# Designing a minibinder against glutathione peroxidase

The target is glutathione peroxidase, a member of an enzyme family that reduces peroxides.

Target sequence: MTLSDFSINDTHGKHIPLSCFNGQVLLISNTASECSFTKQYAELEALHQRYYSEGLIVIGFPCNQFGKQEPKSNDEILDFCQKNYGVTFLLSEKINVNGVHADPLWQWVTEEKPGIFATTQIKWNFSKFLIDRNGKVVGRYGPLTQPKKLSTHIEELLKQ

Starting binder, 64 residues: MSRREELRALLRQLRYTERFIRKLAELIRGLDEEDHPDVFDEYAAWLMSRGHIKRQIREVRRRR

Predicted complex (target, then binder):
Amino acid sequence: MTLSDFSINDTHGKHIPLSCFNGQVLLISNTASECSFTKQYAELEALHQRYYSEGLIVIGFPCNQFGKQEPKSNDEILDFCQKNYGVTFLLSEKINVNGVHADPLWQWVTEEKPGIFATTQIKWNFSKFLIDRNGKVVGRYGPLTQPKKLSTHIEELLKQ
Amino acid sequence: MSRREELRALLRQLRYTERFIRKLAELIRGLDEEDHPDVFDEYAAWLMSRGHIKRQIREVRRRR
Repeated sequence: MTLSDFSINDTHGKHIPLSCFNGQVLLISNTASECSFTKQYAELEALHQRYYSEGLIVIGFPCNQFGKQEPKSNDEILDFCQKNYGVTFLLSEKINVNGVHADPLWQWVTEEKPGIFATTQIKWNFSKFLIDRNGKVVGRYGPLTQPKKLSTHIEELLKQ
Repeated sequence: MSRREELRALLRQLRYTERFIRKLAELIRGLDEEDHPDVFDEYAAWLMSRGHIKRQIREVRRRR
């Protein structure tokens, strides 16, 4: 399986096949607007702004599974992120990342790039994955890894 | 799911989470964070998950 086998819905329910991003580098993260890590929204936006023209696609996936820190509706999430953090990168509809109802994309990325001791589940808000231009999962980062620290890896992937 | 079933599931989840925390604590004992930031990041993520599970358990026990 590759990235092009999956699709997402945006905050308005619009279907987006991920094959439309073929040849581009993707940075995806599970997000929560009431989390103490919310300054990562601004850092994700900075990566989006800096690298978008070179082929970086940033997608945030709102998720309420960790601390119940994303209780808002999709419309409220979008409004909050835009007003408070200037987010212009793509946001999906609210999804699950763990369990029997986990989004298929997130089931795939966690199986492709497991954590320590081969654990696959997402452990907290603001986990991040990098997917290269060939649709391969090439990086997994946890909540303490700030998005700005990914710039070198992103630049390497963009040059391929 | 009943309250009793919910509490049992949370306690199983907590036990599972604590096993990995102990394994990672053992692993970290021999590592420098500067050389292994990914391991320390994952350890922190597991600790956050444990804190959340404990809050959920307290919430369930407080409900009538």

The site consists mostly of loops. The binder's first helix lies against target I116, F117 and T119. Its second helix meets the target's G142–T145 loop, the aromatic residues F37 and W124, and the lysines K68 and K123.

All structures and binding outcomes here are computed by a model, not measured. Each round mutates the running best, and mutations carry forward only when the variant ranks higher.

## Round 1: R64→Q

Binder R64, at the end of the chain, has no lasting contact with the target. With glutamine, predicted affinity is about the same. Q64 is also unengaged, probably too distant to matter.

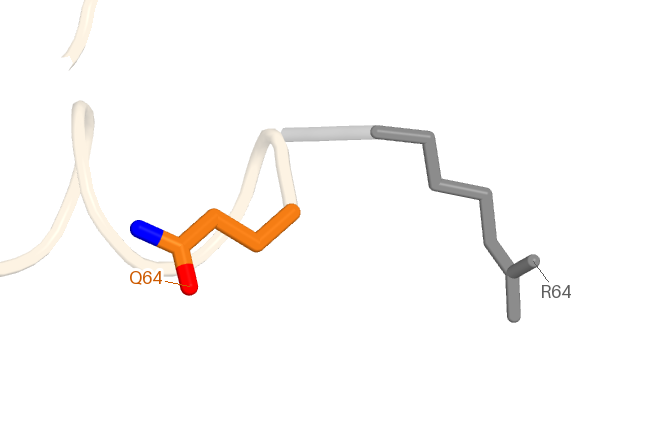
R64→Q has no target residue near enough to draw; close-ups show old side chains in gray, new ones in orange and target residues in blue. In every panel, a dashed line is a polar contact in that particular model; a bond that most other predictions lack is treated as absent in the text.

## Round 2: M48→S

M48, in the binder's second helix, rests against target F37 and W124. The serine variant ranks lower. The model cannot place it confidently, but a short polar side chain plausibly leaves those rings uncovered.

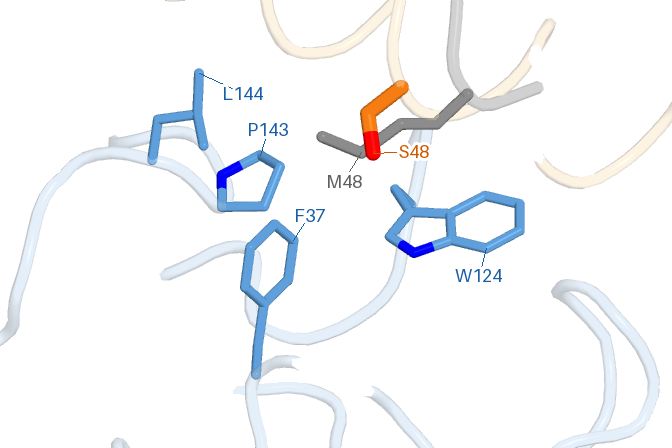
M48→S with target F37, W124, P143 and L144.

## Round 3: E59→N

Farther along that helix, binder E59 forms a salt bridge with target K68. Asparagine is computed to be roughly neutral. The bridge disappears without replacement, suggesting it contributes little.

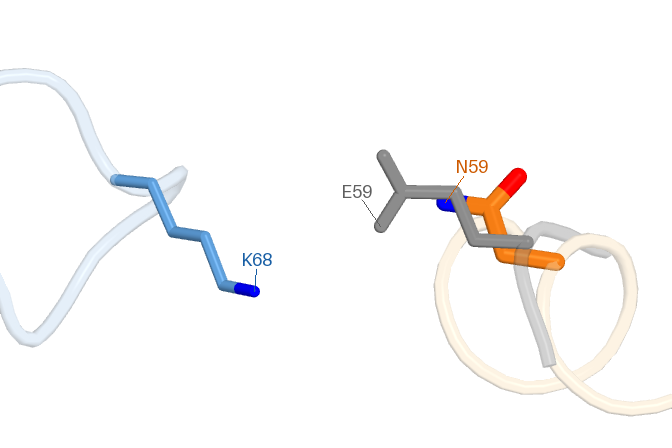
E59→N with target K68.

## Round 4: M48→E

Glutamate replaces the methionine lying against target F37 and W124. Predicted affinity is lower, and no reliable pose emerges. Glutamate has nearly methionine's reach, so the likely problem is a charge on a hydrophobic surface.

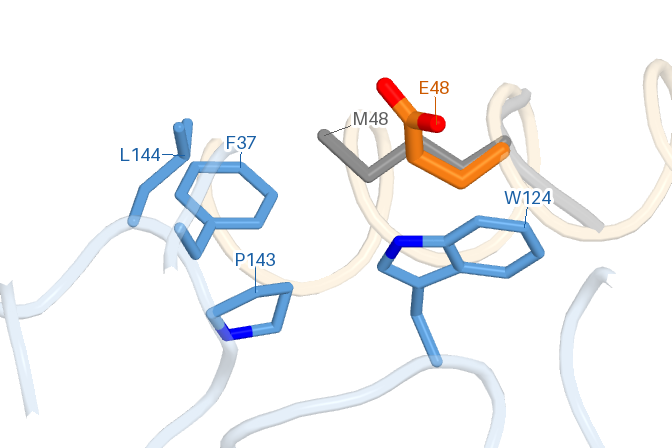
M48→E with target F37, W124, P143 and L144.

## Round 5: E42→I

Binder E42, in the second helix, contacts target G115 and I116. It also hydrogen-bonds to the target's I116 backbone and T119, and forms a salt bridge with K123. With isoleucine, the design is less likely to bind, by the model. Its placement is uncertain, but a hydrocarbon side chain cannot supply those polar interactions, which may explain the loss.

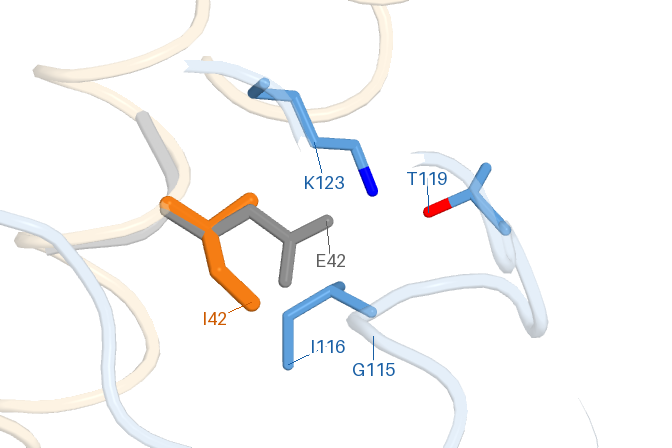
E42→I, overlaid on the earlier design's pose, with target G115, I116, T119 and K123.

## Round 6: Y16→E

Y16, in the binder's first helix, only grazes target T119 and Q121. The glutamate variant ranks about the same. E16 makes no persistent contact, while binder M48 picks up target L144. The tyrosine appears dispensable.

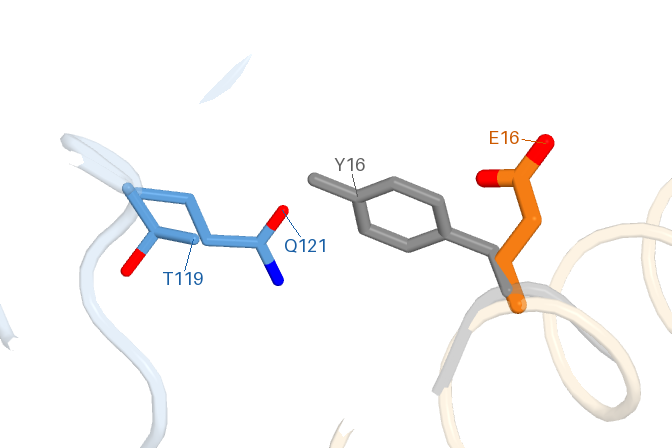
Y16→E with target T119 and Q121.

## Round 7: E42→V

Valine replaces the glutamate that bonds with target I116, T119 and K123. Predicted affinity is much lower. No dependable pose is found; as with isoleucine, losing the carboxylate is the likely cause.

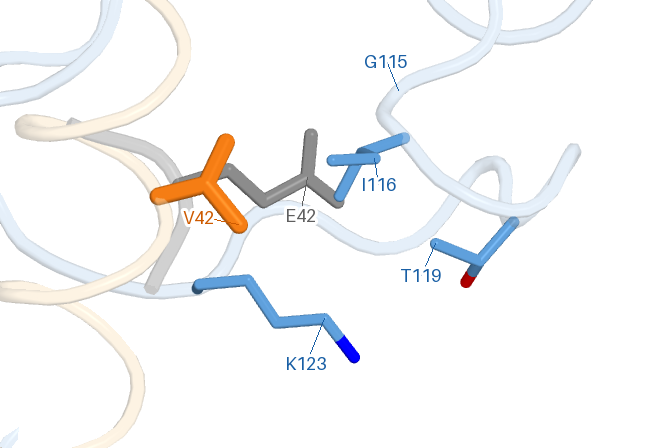
E42→V with target G115, I116, T119 and K123.

## Round 8: E42→R

This mutation reverses the charge of the binder residue paired with target K123. It is computed to be strongly unfavorable. The pose is uncertain, but arginine would be expected to repel the lysine and cannot accept hydrogen bonds as glutamate does. Being long and polar is apparently not enough.

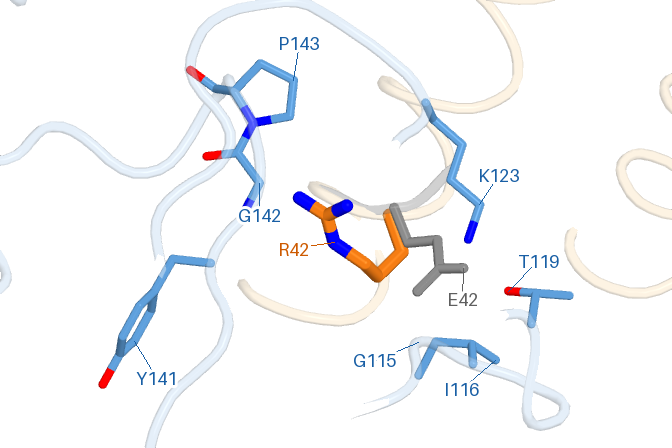
R42 from E42→R, overlaid on the earlier design's pose, with target G115, I116, T119, K123 and Y141–P143.

## Round 9: W46→Y and M48→V

In the binder's second helix, W46 lies against target T119 and K123, and M48 against target F37 and W124. The double mutant ranks lower and cannot be positioned with confidence. Both side chains shrink, which may loosen the packing, but their effects cannot be separated.

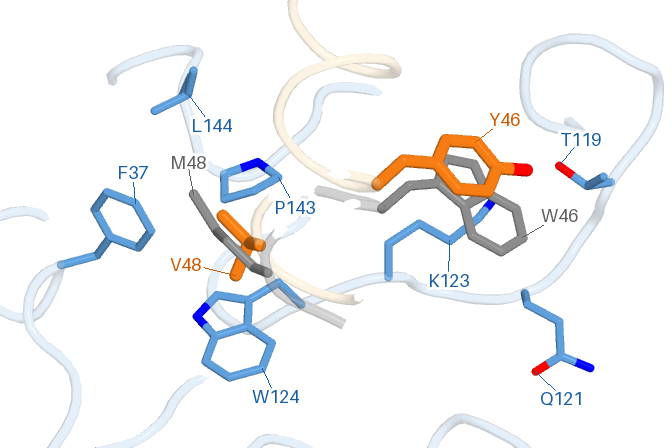
W46→Y and M48→V with target residues including F37, T119, K123 and W124.

## Round 10: F20→W

Binder F20, in the first helix, touches target F117 and T119. Tryptophan leaves predicted affinity essentially unchanged. It keeps both partners, and binder L27 now reaches target F117, so the larger ring seems tolerated without being useful.

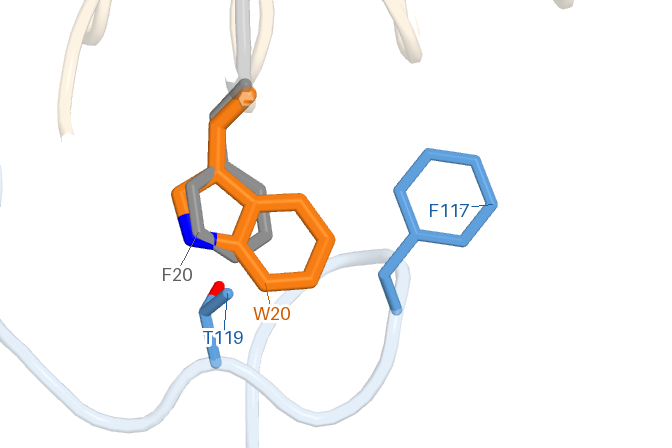
F20→W with target F117 and T119.

## Round 11: L24→F and D38→E

Binder L24, in the first helix, sits against target I116 and F117, while binder D38, in the second, just brushes I116. Predicted affinity is higher, and the double mutant becomes the running best.

F24 keeps leucine's partners, E38 remains marginal, and binder L27 gains contact with target F117. An aromatic ring may cover this hydrophobic patch better, though neither mutation is tested alone.

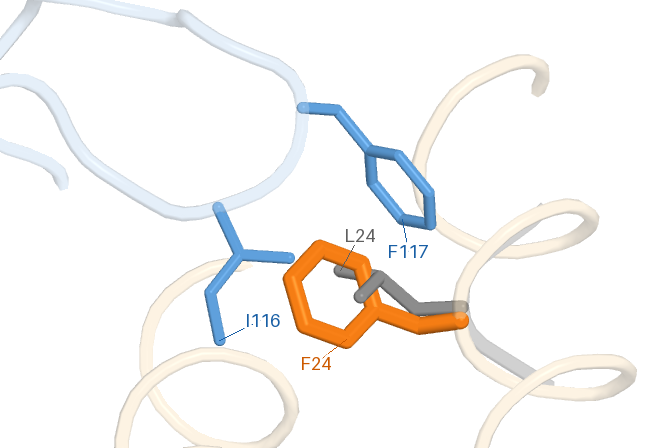
L24→F with target I116 and F117.

## Round 12: M48→Q and E59→R

In the running best, binder M48 still meets target F37 and W124, but binder E59 has no stable partner. By the model, the double mutant is far less likely to bind.

Q48 retains target W124 but loses F37, and R59 brings positive charge near target K68. Binder D41 also loses its hydrogen bond to the target's T145 backbone. Poorer packing, repulsion or both could be responsible.

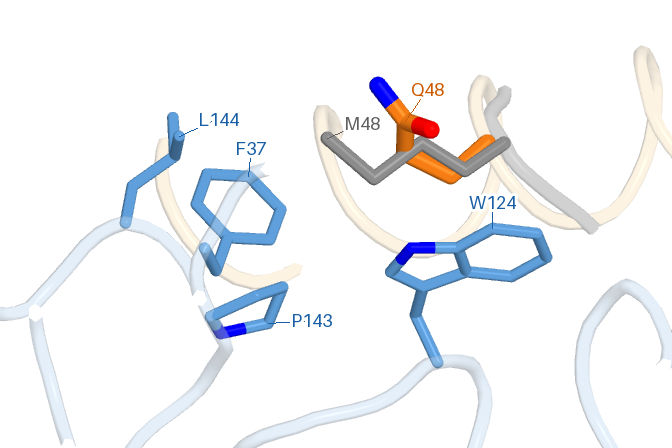
M48→Q with target F37, W124, P143 and L144.

## Round 13: E38→L

Binder E38 makes only glancing contact with target I116. Leucine is computed to be favorable and joins the running best. L38 settles against target Y141, so the gain probably comes from exchanging a little-used charge for hydrophobic contact with an aromatic ring.

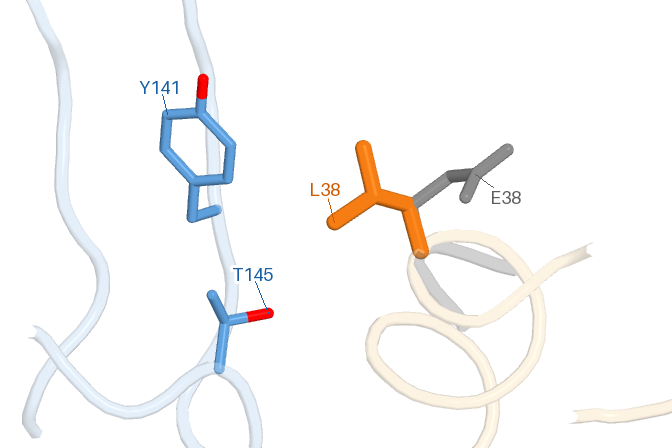
E38→L with target Y141 and T145.

## Round 14: R55→K

Binder R55, in the second helix, skims target G67 and W124. The ranking hardly moves with lysine. K55 has no consistent partner, suggesting that this position is peripheral.

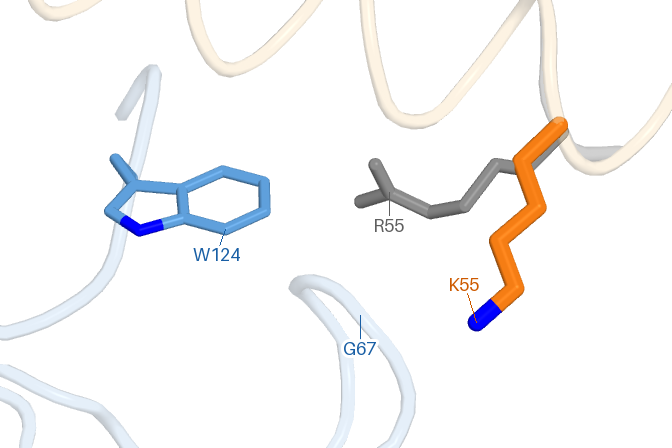
R55→K with target G67 and W124.

## Round 15: H52→D

Binder H52, in the second helix, hydrogen-bonds to the backbone of target G67 and leans on G67 and W124. The aspartate variant ranks higher and becomes the running best.

D52 keeps the hydrogen bond and the W124 contact but adds nothing, so the contacts do not explain the gain. Its negative charge might suit a loop that carries target K68, although no salt bridge is seen.

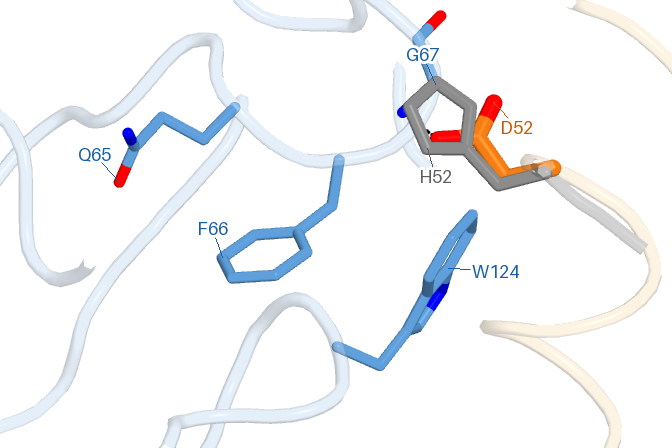
H52→D with target Q65, F66, G67 and W124.

## Round 16: F20→V and F24→W

Binder F20 covers target F117 and T119, and binder F24 covers target I116 and F117. With both mutated, predicted affinity is much lower.

V20 loses touch with the target, W24 keeps the old partners, and binder W46 gains target Q121. Lost packing at position 20 is a plausible cause, but the extra bulk at 24 could also contribute.

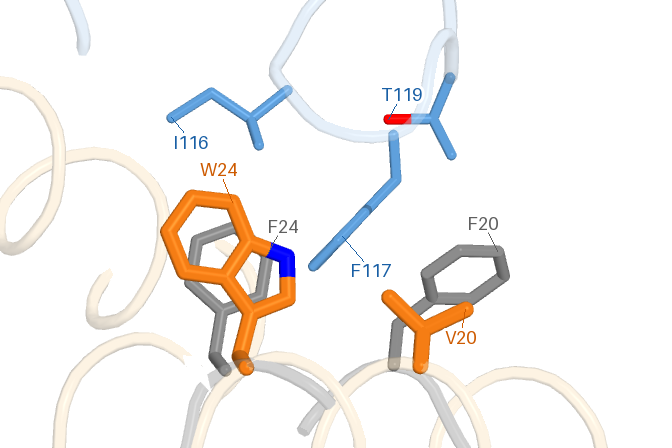
F20→V and F24→W with target I116, F117 and T119.

## Round 17: M48→V

Binder M48 now spans target F37, W124 and P143. Valine on its own ranks far lower. V48 reaches only W124, and binder D41 again loses its bond to the target's T145 backbone. The short, branched side chain seems unable to fill this space and may disturb how the helix sits.

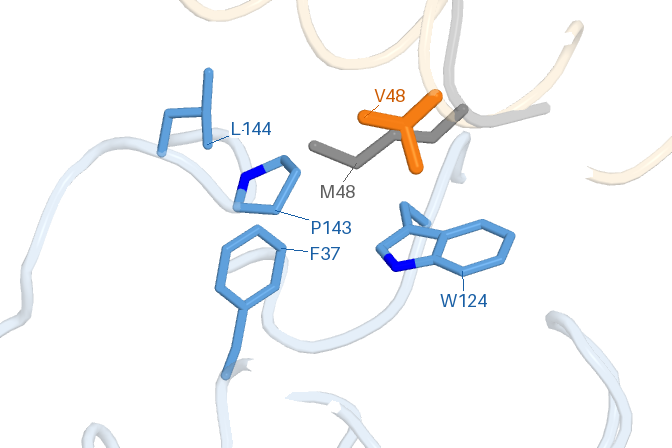
M48→V with target F37, W124, P143 and L144.

## The overall best design

The best design comes from round 15 and carries L24→F, D38→L (by way of glutamate) and H52→D. Its predicted affinity is far higher than the starting binder's, and its interface is modelled with confidence.

Final sequence: MSRREELRALLRQLRYTERFIRKFAELIRGLDEEDHPLVFDEYAAWLMSRGDIKRQIREVRRRR

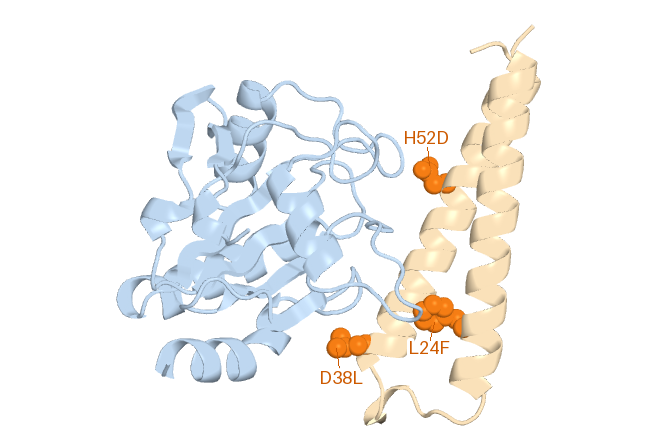
The whole final complex, with the target in pale blue, the binder in pale orange and side chains that differ from the start as orange spheres.

## What this target wants from a binder

The predictions favor a second helix that combines well-placed acids with hydrophobic packing. Binder position 42 favors glutamate, which pairs with target K123 and bonds to the I116 backbone. Position 48 favors methionine, long and nonpolar enough to span target F37, W124 and P143. Leucine is preferred at binder position 38, against target Y141, and aspartate at 52, beside target G67 and W124.

Binder D41 hydrogen-bonds to the target's G142–T145 loop, and binder W46 covers target T119 and K123, though neither is mutated alone. On the first helix, the top-ranked design places phenylalanines at 20 and 24 around target F117.

The predictions argue against hydrophobic or positive replacements at binder position 42, short or polar ones at 48, and shrinking 20 while enlarging 24. The single mutations tried at 16, 55, 59 and 64 make little computed difference.